A minibinder against a Nevskiaceae glyoxalase-family protein

The binder covered a surface of strands, loops and a short helical stretch on its target, a Nevskiaceae protein of the glyoxalase/bleomycin resistance protein/dioxygenase superfamily. Everything said here about structures and binding comes from computational prediction, not measurement.

Target sequence: MGADTSGPIRQLAYVVDDLDASIDRWVRLHGVGPWTVFRNAAMRGSCRGEPTEVRMHVALSYRDELQIELIQSLSRTPSPYQHADGRPRRGMHHIAWHSTDLDRDIADAKRRGLAPVFEAGNGVVRVADFEAPDESGPLYELIEAVPAVLDGFADGCRQCADWDGITAIAADFDLGKPASP

Starting binder, 68 residues: MTKEQREEIKKALLESKSNKELVKELSKIKEKYPEITENQLYRVRQAYLLYINYNGSIEQLERVMFGN

Co-folded model of the target and the binder:
């Protein structure tokens, strides 16, 4: 039980053009599966200081102790899936850590010169994304390590450790068009 | 599923702070309403994944839990 605020990398995330094609590639080329898919997901948050709703197809899977996230962007609202000038971010989108003290880690990231890009949360979990100044590299994400996140991560790792090596998608939910607030 | 059952399940999902807590609350609900199926409970756990990872709206959570 240390005060470790910078443990191992826990997630790699990619922005992709075609979620199903990308899942197929990750299964075939990298041996990662099975995947849980939420189609037409809508996530409310704040991007570069502006309230926003981000819409996407998303898929989650795991390799060992690393979560892999695939994101197909569906919206043109302010989002972390594009640069500040509107050019789309493609490929490796972010690297994420679990944070045991999110407010402290956010303050530390700002002190080190990382610029806030996106934040989202509900009554249970929060996330925050940052970019390094002057580059179009990946974003750096902090995911609040609440029990729900840790439990879900462990369950996902177990599911992938037990994988048959063949079944690409374990669960596929089509959420339809996001409802207006 | 009845409106009463749906409301109890939604409450359990939104108030739970962990998967373990959710599973415990769903077990209580299953005891109270034995006609709730294991597949219905599975869908609630999947809705919780959407809630935790993507801040799913109540309408989207309901679609996962109770929709087709």

Binder helix 3 lay across the target's strands, the region around binder S18 met the target's helix, and binder helix 4 lay near the target's C-terminal tail. Each mutant was made from, and compared with, the best binder so far, called the template.

The first mutant was N19D. The asparagine had rested against target D151 and made a backbone hydrogen bond to it. By the model, the mutant was far less likely to bind, and it had no reliable placement. A negative charge beside target D151 and D155 was probably repelled.

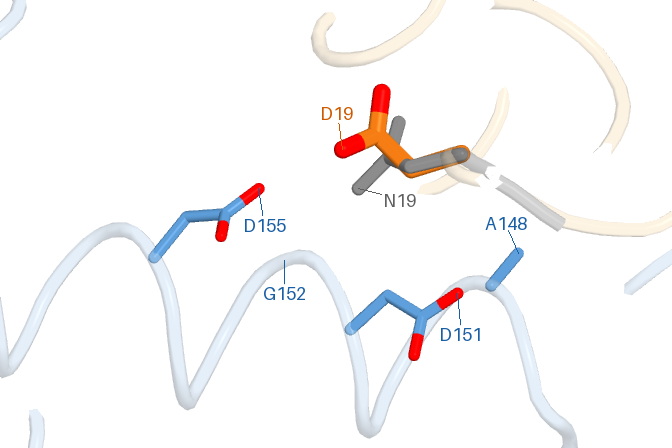
N19D laid onto the template's pose, with the old side chain gray, the new one orange and target A148, D151, G152 and D155 blue. Only one of the repeated predictions is pictured each time, with dashes for its possible hydrogen bonds; a bond that most other predictions lack is treated as absent in the text.

In I52T/Y54F, the isoleucine had touched target V124, A148 and V149, while the tyrosine had lain among target F38, M56, V58 and L60 and hydrogen-bonded to E69. The pair was computed to be strongly unfavorable, leaving the binding mode uncertain. Either a hydroxyl added to a nonpolar patch or one withdrawn from E69 could have been responsible.

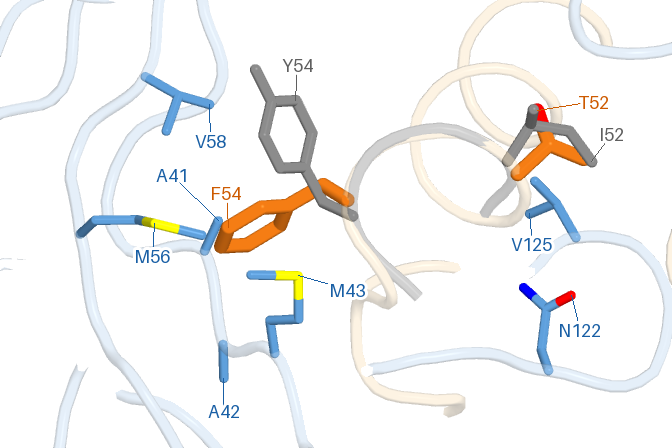
I52T/Y54F laid onto the template's pose, near target M43, M56, V58, N122 and V125.

L49F replaced a leucine that sat against target T36 and F38. Binding became much less likely, by the model, and no dependable complex emerged. The rigid ring may have been too bulky for this spot.

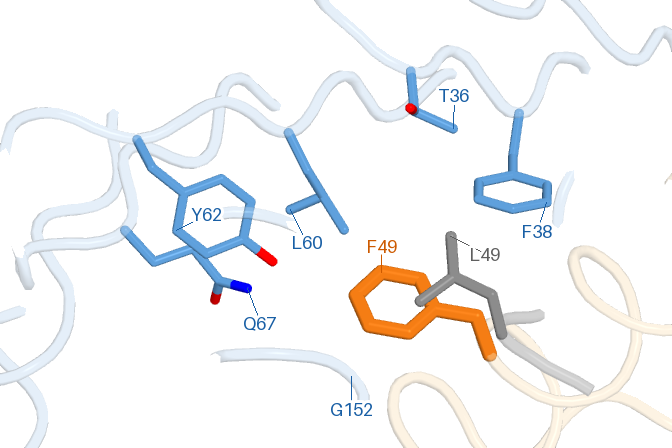
L49F with target T36, F38, L60, Y62 and Q67.

Y42W/E59L changed a tyrosine that grazed target A170 and A171 and a glutamate with no lasting target contact. This mutant was computed to be highly unfavorable and could not be placed with confidence. The sparse original contacts did not explain why.

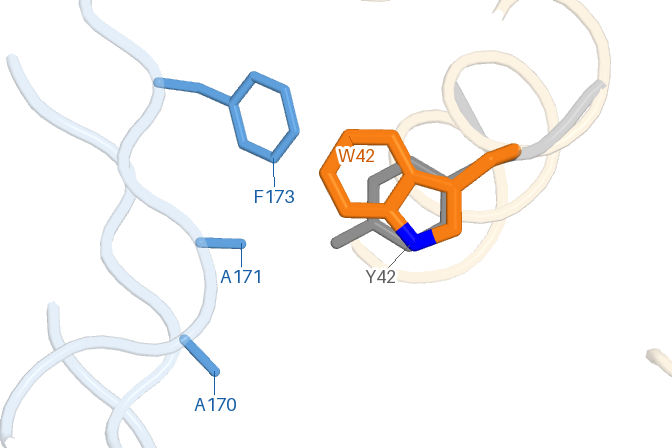
Y42W laid onto the template's pose, beside target A170, A171 and F173.

K17R altered a loop residue whose backbone was hydrogen-bonded to that of target A148. The mutant was more likely to bind, by the model, and became the template. The same bond remained and no new contact appeared, so the gain had no evident cause.

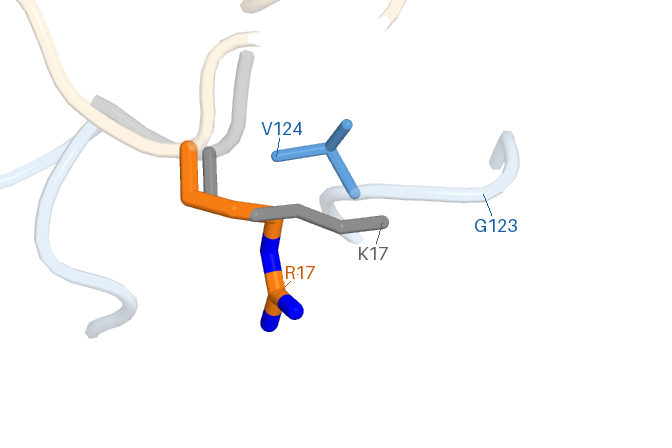
K17R with target G123 and V124.

Next came L50F/N55F/G67S. The leucine had touched target F38 and L175, the asparagine had met target N122 and hydrogen-bonded to the backbone of G121, and the glycine had no steady partner. The combination was computed to be favorable, and all three substitutions were carried forward. Binder F50 added target A41 to its contacts, F55 settled among target M43, A120, G121, N122, V125 and V127, and S67 stayed clear. Elsewhere, binder R43, Q60 and V64 reached target F173, A42 and F38, respectively, while binder Y54 lost F38. Greater nonpolar burial plausibly outweighed the lost hydrogen bond, though no single substitution could be credited.

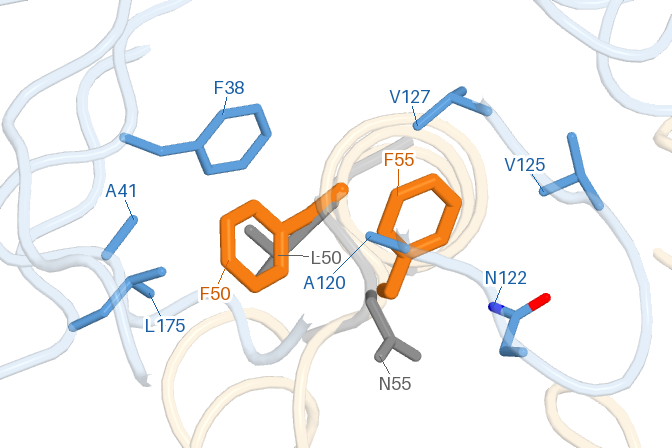
L50F and N55F with target F38, A41, A120, N122, V125, V127 and L175.

R17K/N19S/F55N touched three sites: the backbone link to target A148, the asparagine against target D151 (now also hydrogen-bonded to D155), and the ring between target M43 and V127. By the model, this mutant was much less likely to bind. Binder K17 only brushed target P147 and A148, S19 kept just the backbone bond to target D151, and N55 touched only target G121 and N122. Each site lost contacts, so the cost may have been shared.

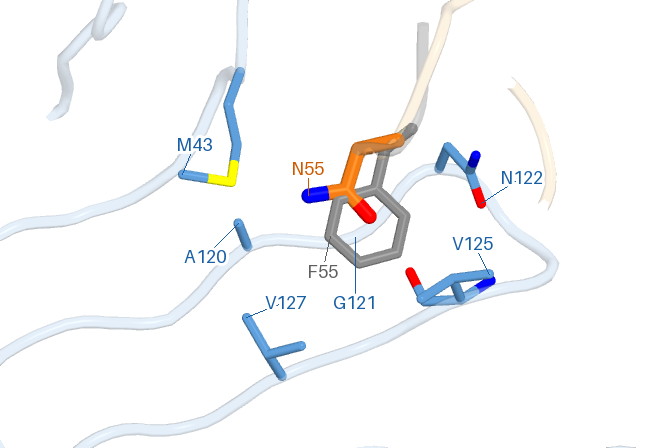
F55N with target M43, A120, G121, N122, V125 and V127.

In Y48D/L49H/F55S, the old side chains had covered target A148, F38 and the pocket around M43, respectively. The set was computed to be very unfavorable, with no trustworthy pose. Polar replacements presumably suited these nonpolar surfaces poorly.

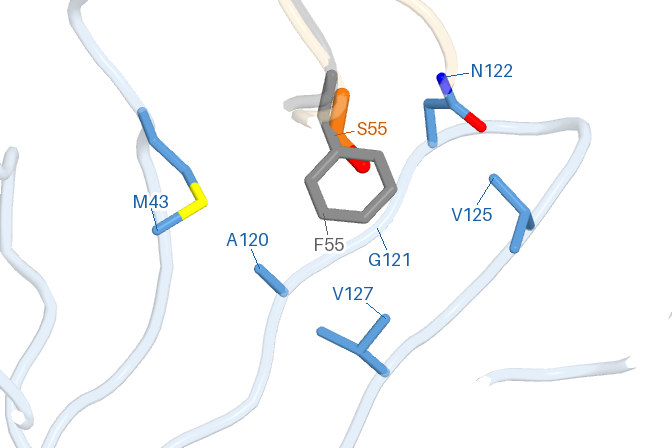
F55S laid onto the template's pose, among target M43, A120, G121, N122, V125 and V127.

R43Q/Y51K/F55E replaced an arginine against target F173, a tyrosine against target N122 and V124 with a backbone bond to N122, and again the ring near target M43. The model made binding far less likely and found no convincing arrangement. Exchanging two aromatic rings for charges probably made burial costly.

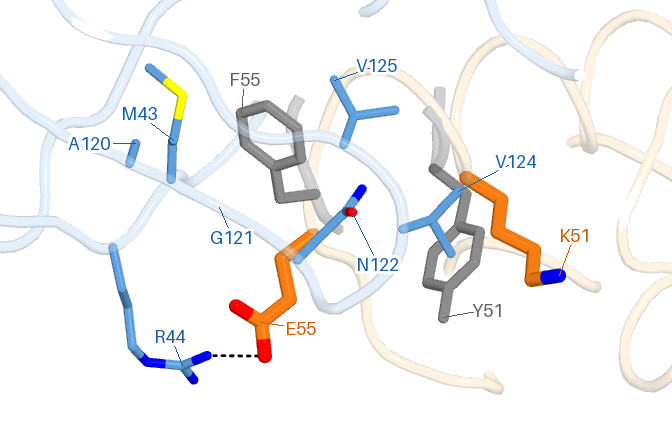
Y51K and F55E with target M43, R44, A120, G121, N122, V124 and V125.

Q46I changed a glutamine lying against target F173. It was computed to be unfavorable. The isoleucine touched both target F173 and F38, and binder Y54 regained F38, but binder V64 lost that contact and R63 no longer leaned on target L175. The branched side chain may have gained its contact at the expense of helix 4.

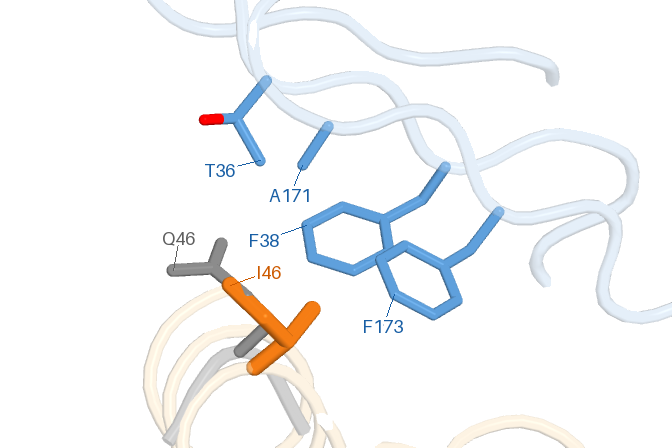
Q46I with target T36, F38, A171 and F173.

N19Y/Q60F changed the asparagine at target D151 and D155, and a glutamine that hydrogen-bonded to the backbone of target N40 and A42 while touching A41, A42 and L175. The mutant was less likely to bind, by the model, and adopted a different pose. Binder Y19 still touched target D151 and bonded to D155, though without the backbone bond, whereas F60 met only target A179. Losing the glutamine's hydrogen bonds may have let the binder shift.

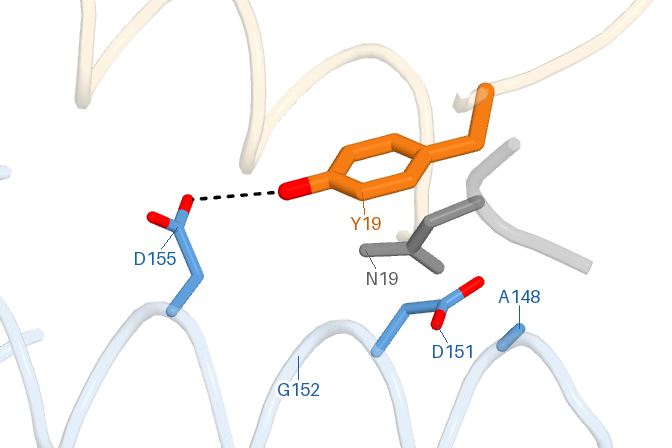
N19Y with target A148, D151, G152 and D155.

In S18G/F50Y/Q60E, the serine had touched target P147, the phenylalanine target F38, A41 and L175, and the glutamine the target backbone at N40 and A42. These substitutions were computed to be strongly unfavorable, and the pose became unreliable. A looser loop, a buried hydroxyl or a carboxylate unable to donate hydrogen bonds might each have contributed.

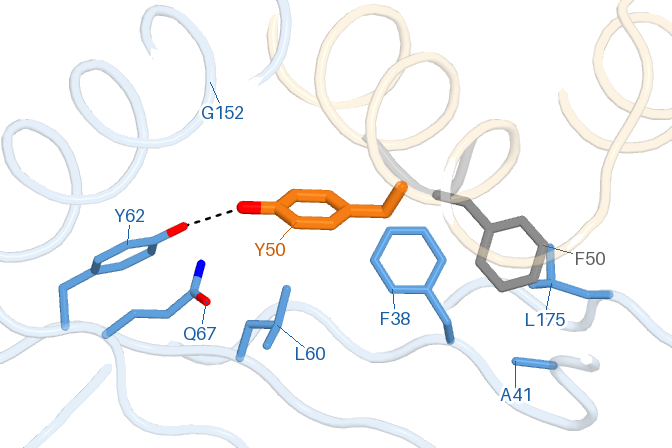
F50Y with target F38, A41, L60, Y62, Q67 and L175.

N53E replaced an asparagine resting on target L60. By the model, the chance of binding fell sharply, and no pose was well supported. A longer, charged side chain was probably hard to bury against leucine.

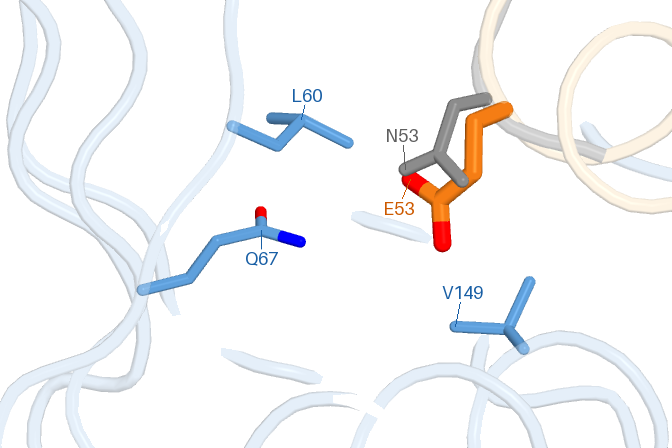
N53E with target L60, Q67 and V149.

Q60L altered only the glutamine bonded to the backbone of target N40 and A42. It was computed to be highly unfavorable, with no credible placement. Leucine is similar in size but has no side-chain hydrogen bond donor, suggesting that the amide mattered, as also fitted the phenylalanine and glutamate mutants.

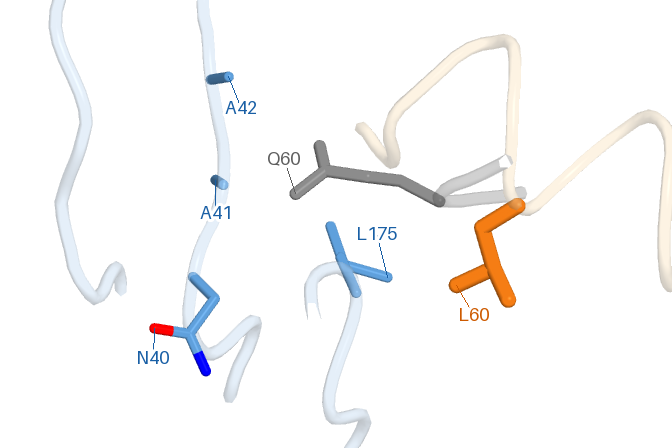
Q60L with target N40, A41, A42 and L175.

Y42F/V64I changed the tyrosine skimming target A170 and A171 and a valine against target F38, F173 and L175. This mutant was more likely to bind, by the model, and became the template. Binder F42 sat more firmly on target A171, and I64 kept the valine's partners. Dropping a hydroxyl, adding a carbon, or both may have improved the nonpolar fit.

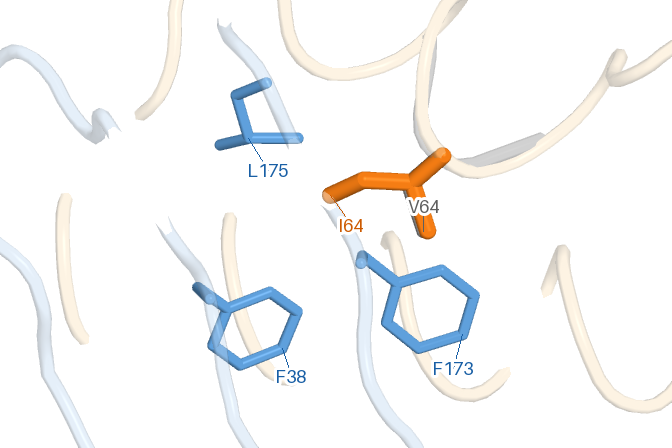
V64I with target F38, F173 and L175.

In R17Y/F66N, the arginine had by now reached target V124 as well as bonding to the A148 backbone, and the phenylalanine had lightly brushed target S180. The pair was computed to be very unfavorable. Binder Y17 kept the backbone bond but lost target V124, and N66 made no lasting contact. These small losses hardly explained so large a drop.

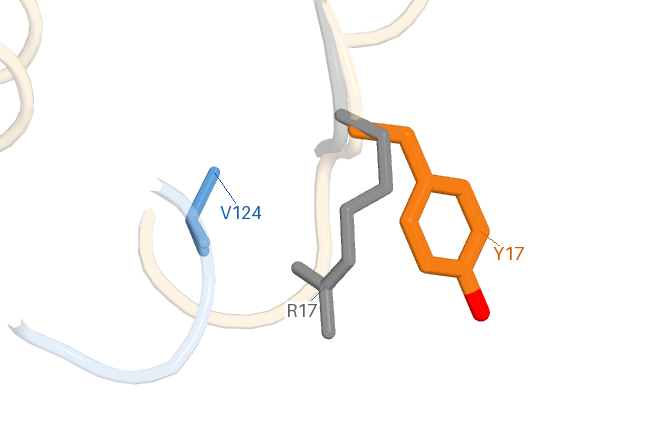
R17Y with target V124.

R6H/I52V replaced an arginine hydrogen-bonded to the backbone of target P181 and an isoleucine touching target V124, V125, A148 and V149. By the model, the mutant was about as likely to bind as the template, which was retained. Binder H6 lost its contact, and V52 kept only target A148 and V149. The lost contacts seemed dispensable, at least in this combination.

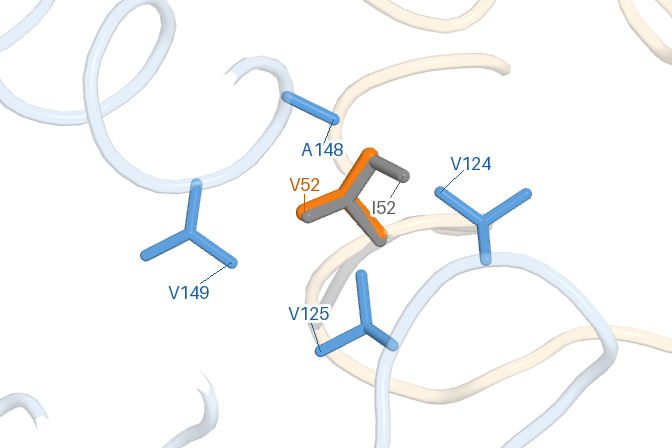
I52V with target V124, V125, A148 and V149.

The best design therefore carried K17R/Y42F/L50F/N55F/V64I/G67S. By the model, it was far more likely to bind than the starting binder, and its interface was predicted with confidence.

Final binder: MTKEQREEIKKALLESRSNKELVKELSKIKEKYPEITENQLFRVRQAYLFYINYFGSIEQLERIMFSN

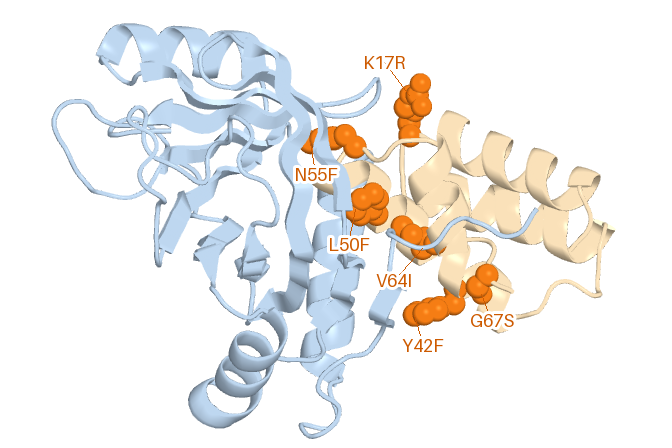
The final complex, with the target pale blue, the binder pale orange and side chains that differ from the start as orange spheres.

For this target, the predictions favored a nonpolar core around binder helix 3. Binder L49, F50 and I64 covered target F38, F55 filled the pocket by target M43 and V127, and F42 met target A171. Binder Y48, Y51 and isoleucine or valine at 52 covered the patch around target V124 and A148. Several of these preferences rested only on combined substitutions.

Around that core, the predictions favored neutral polar side chains on the binder: N19 by target D151 and D155, Q46 on target F173, N53 on target L60, Y54 bonded to target E69, and Q60 bonded to the target backbone at A42. Arginine was preferred at binder position 17. Single substitutions argued against acids at binder positions 19 and 53, phenylalanine at 49, isoleucine at 46 and leucine at 60, while combined ones cautioned against polar or charged replacements in the core.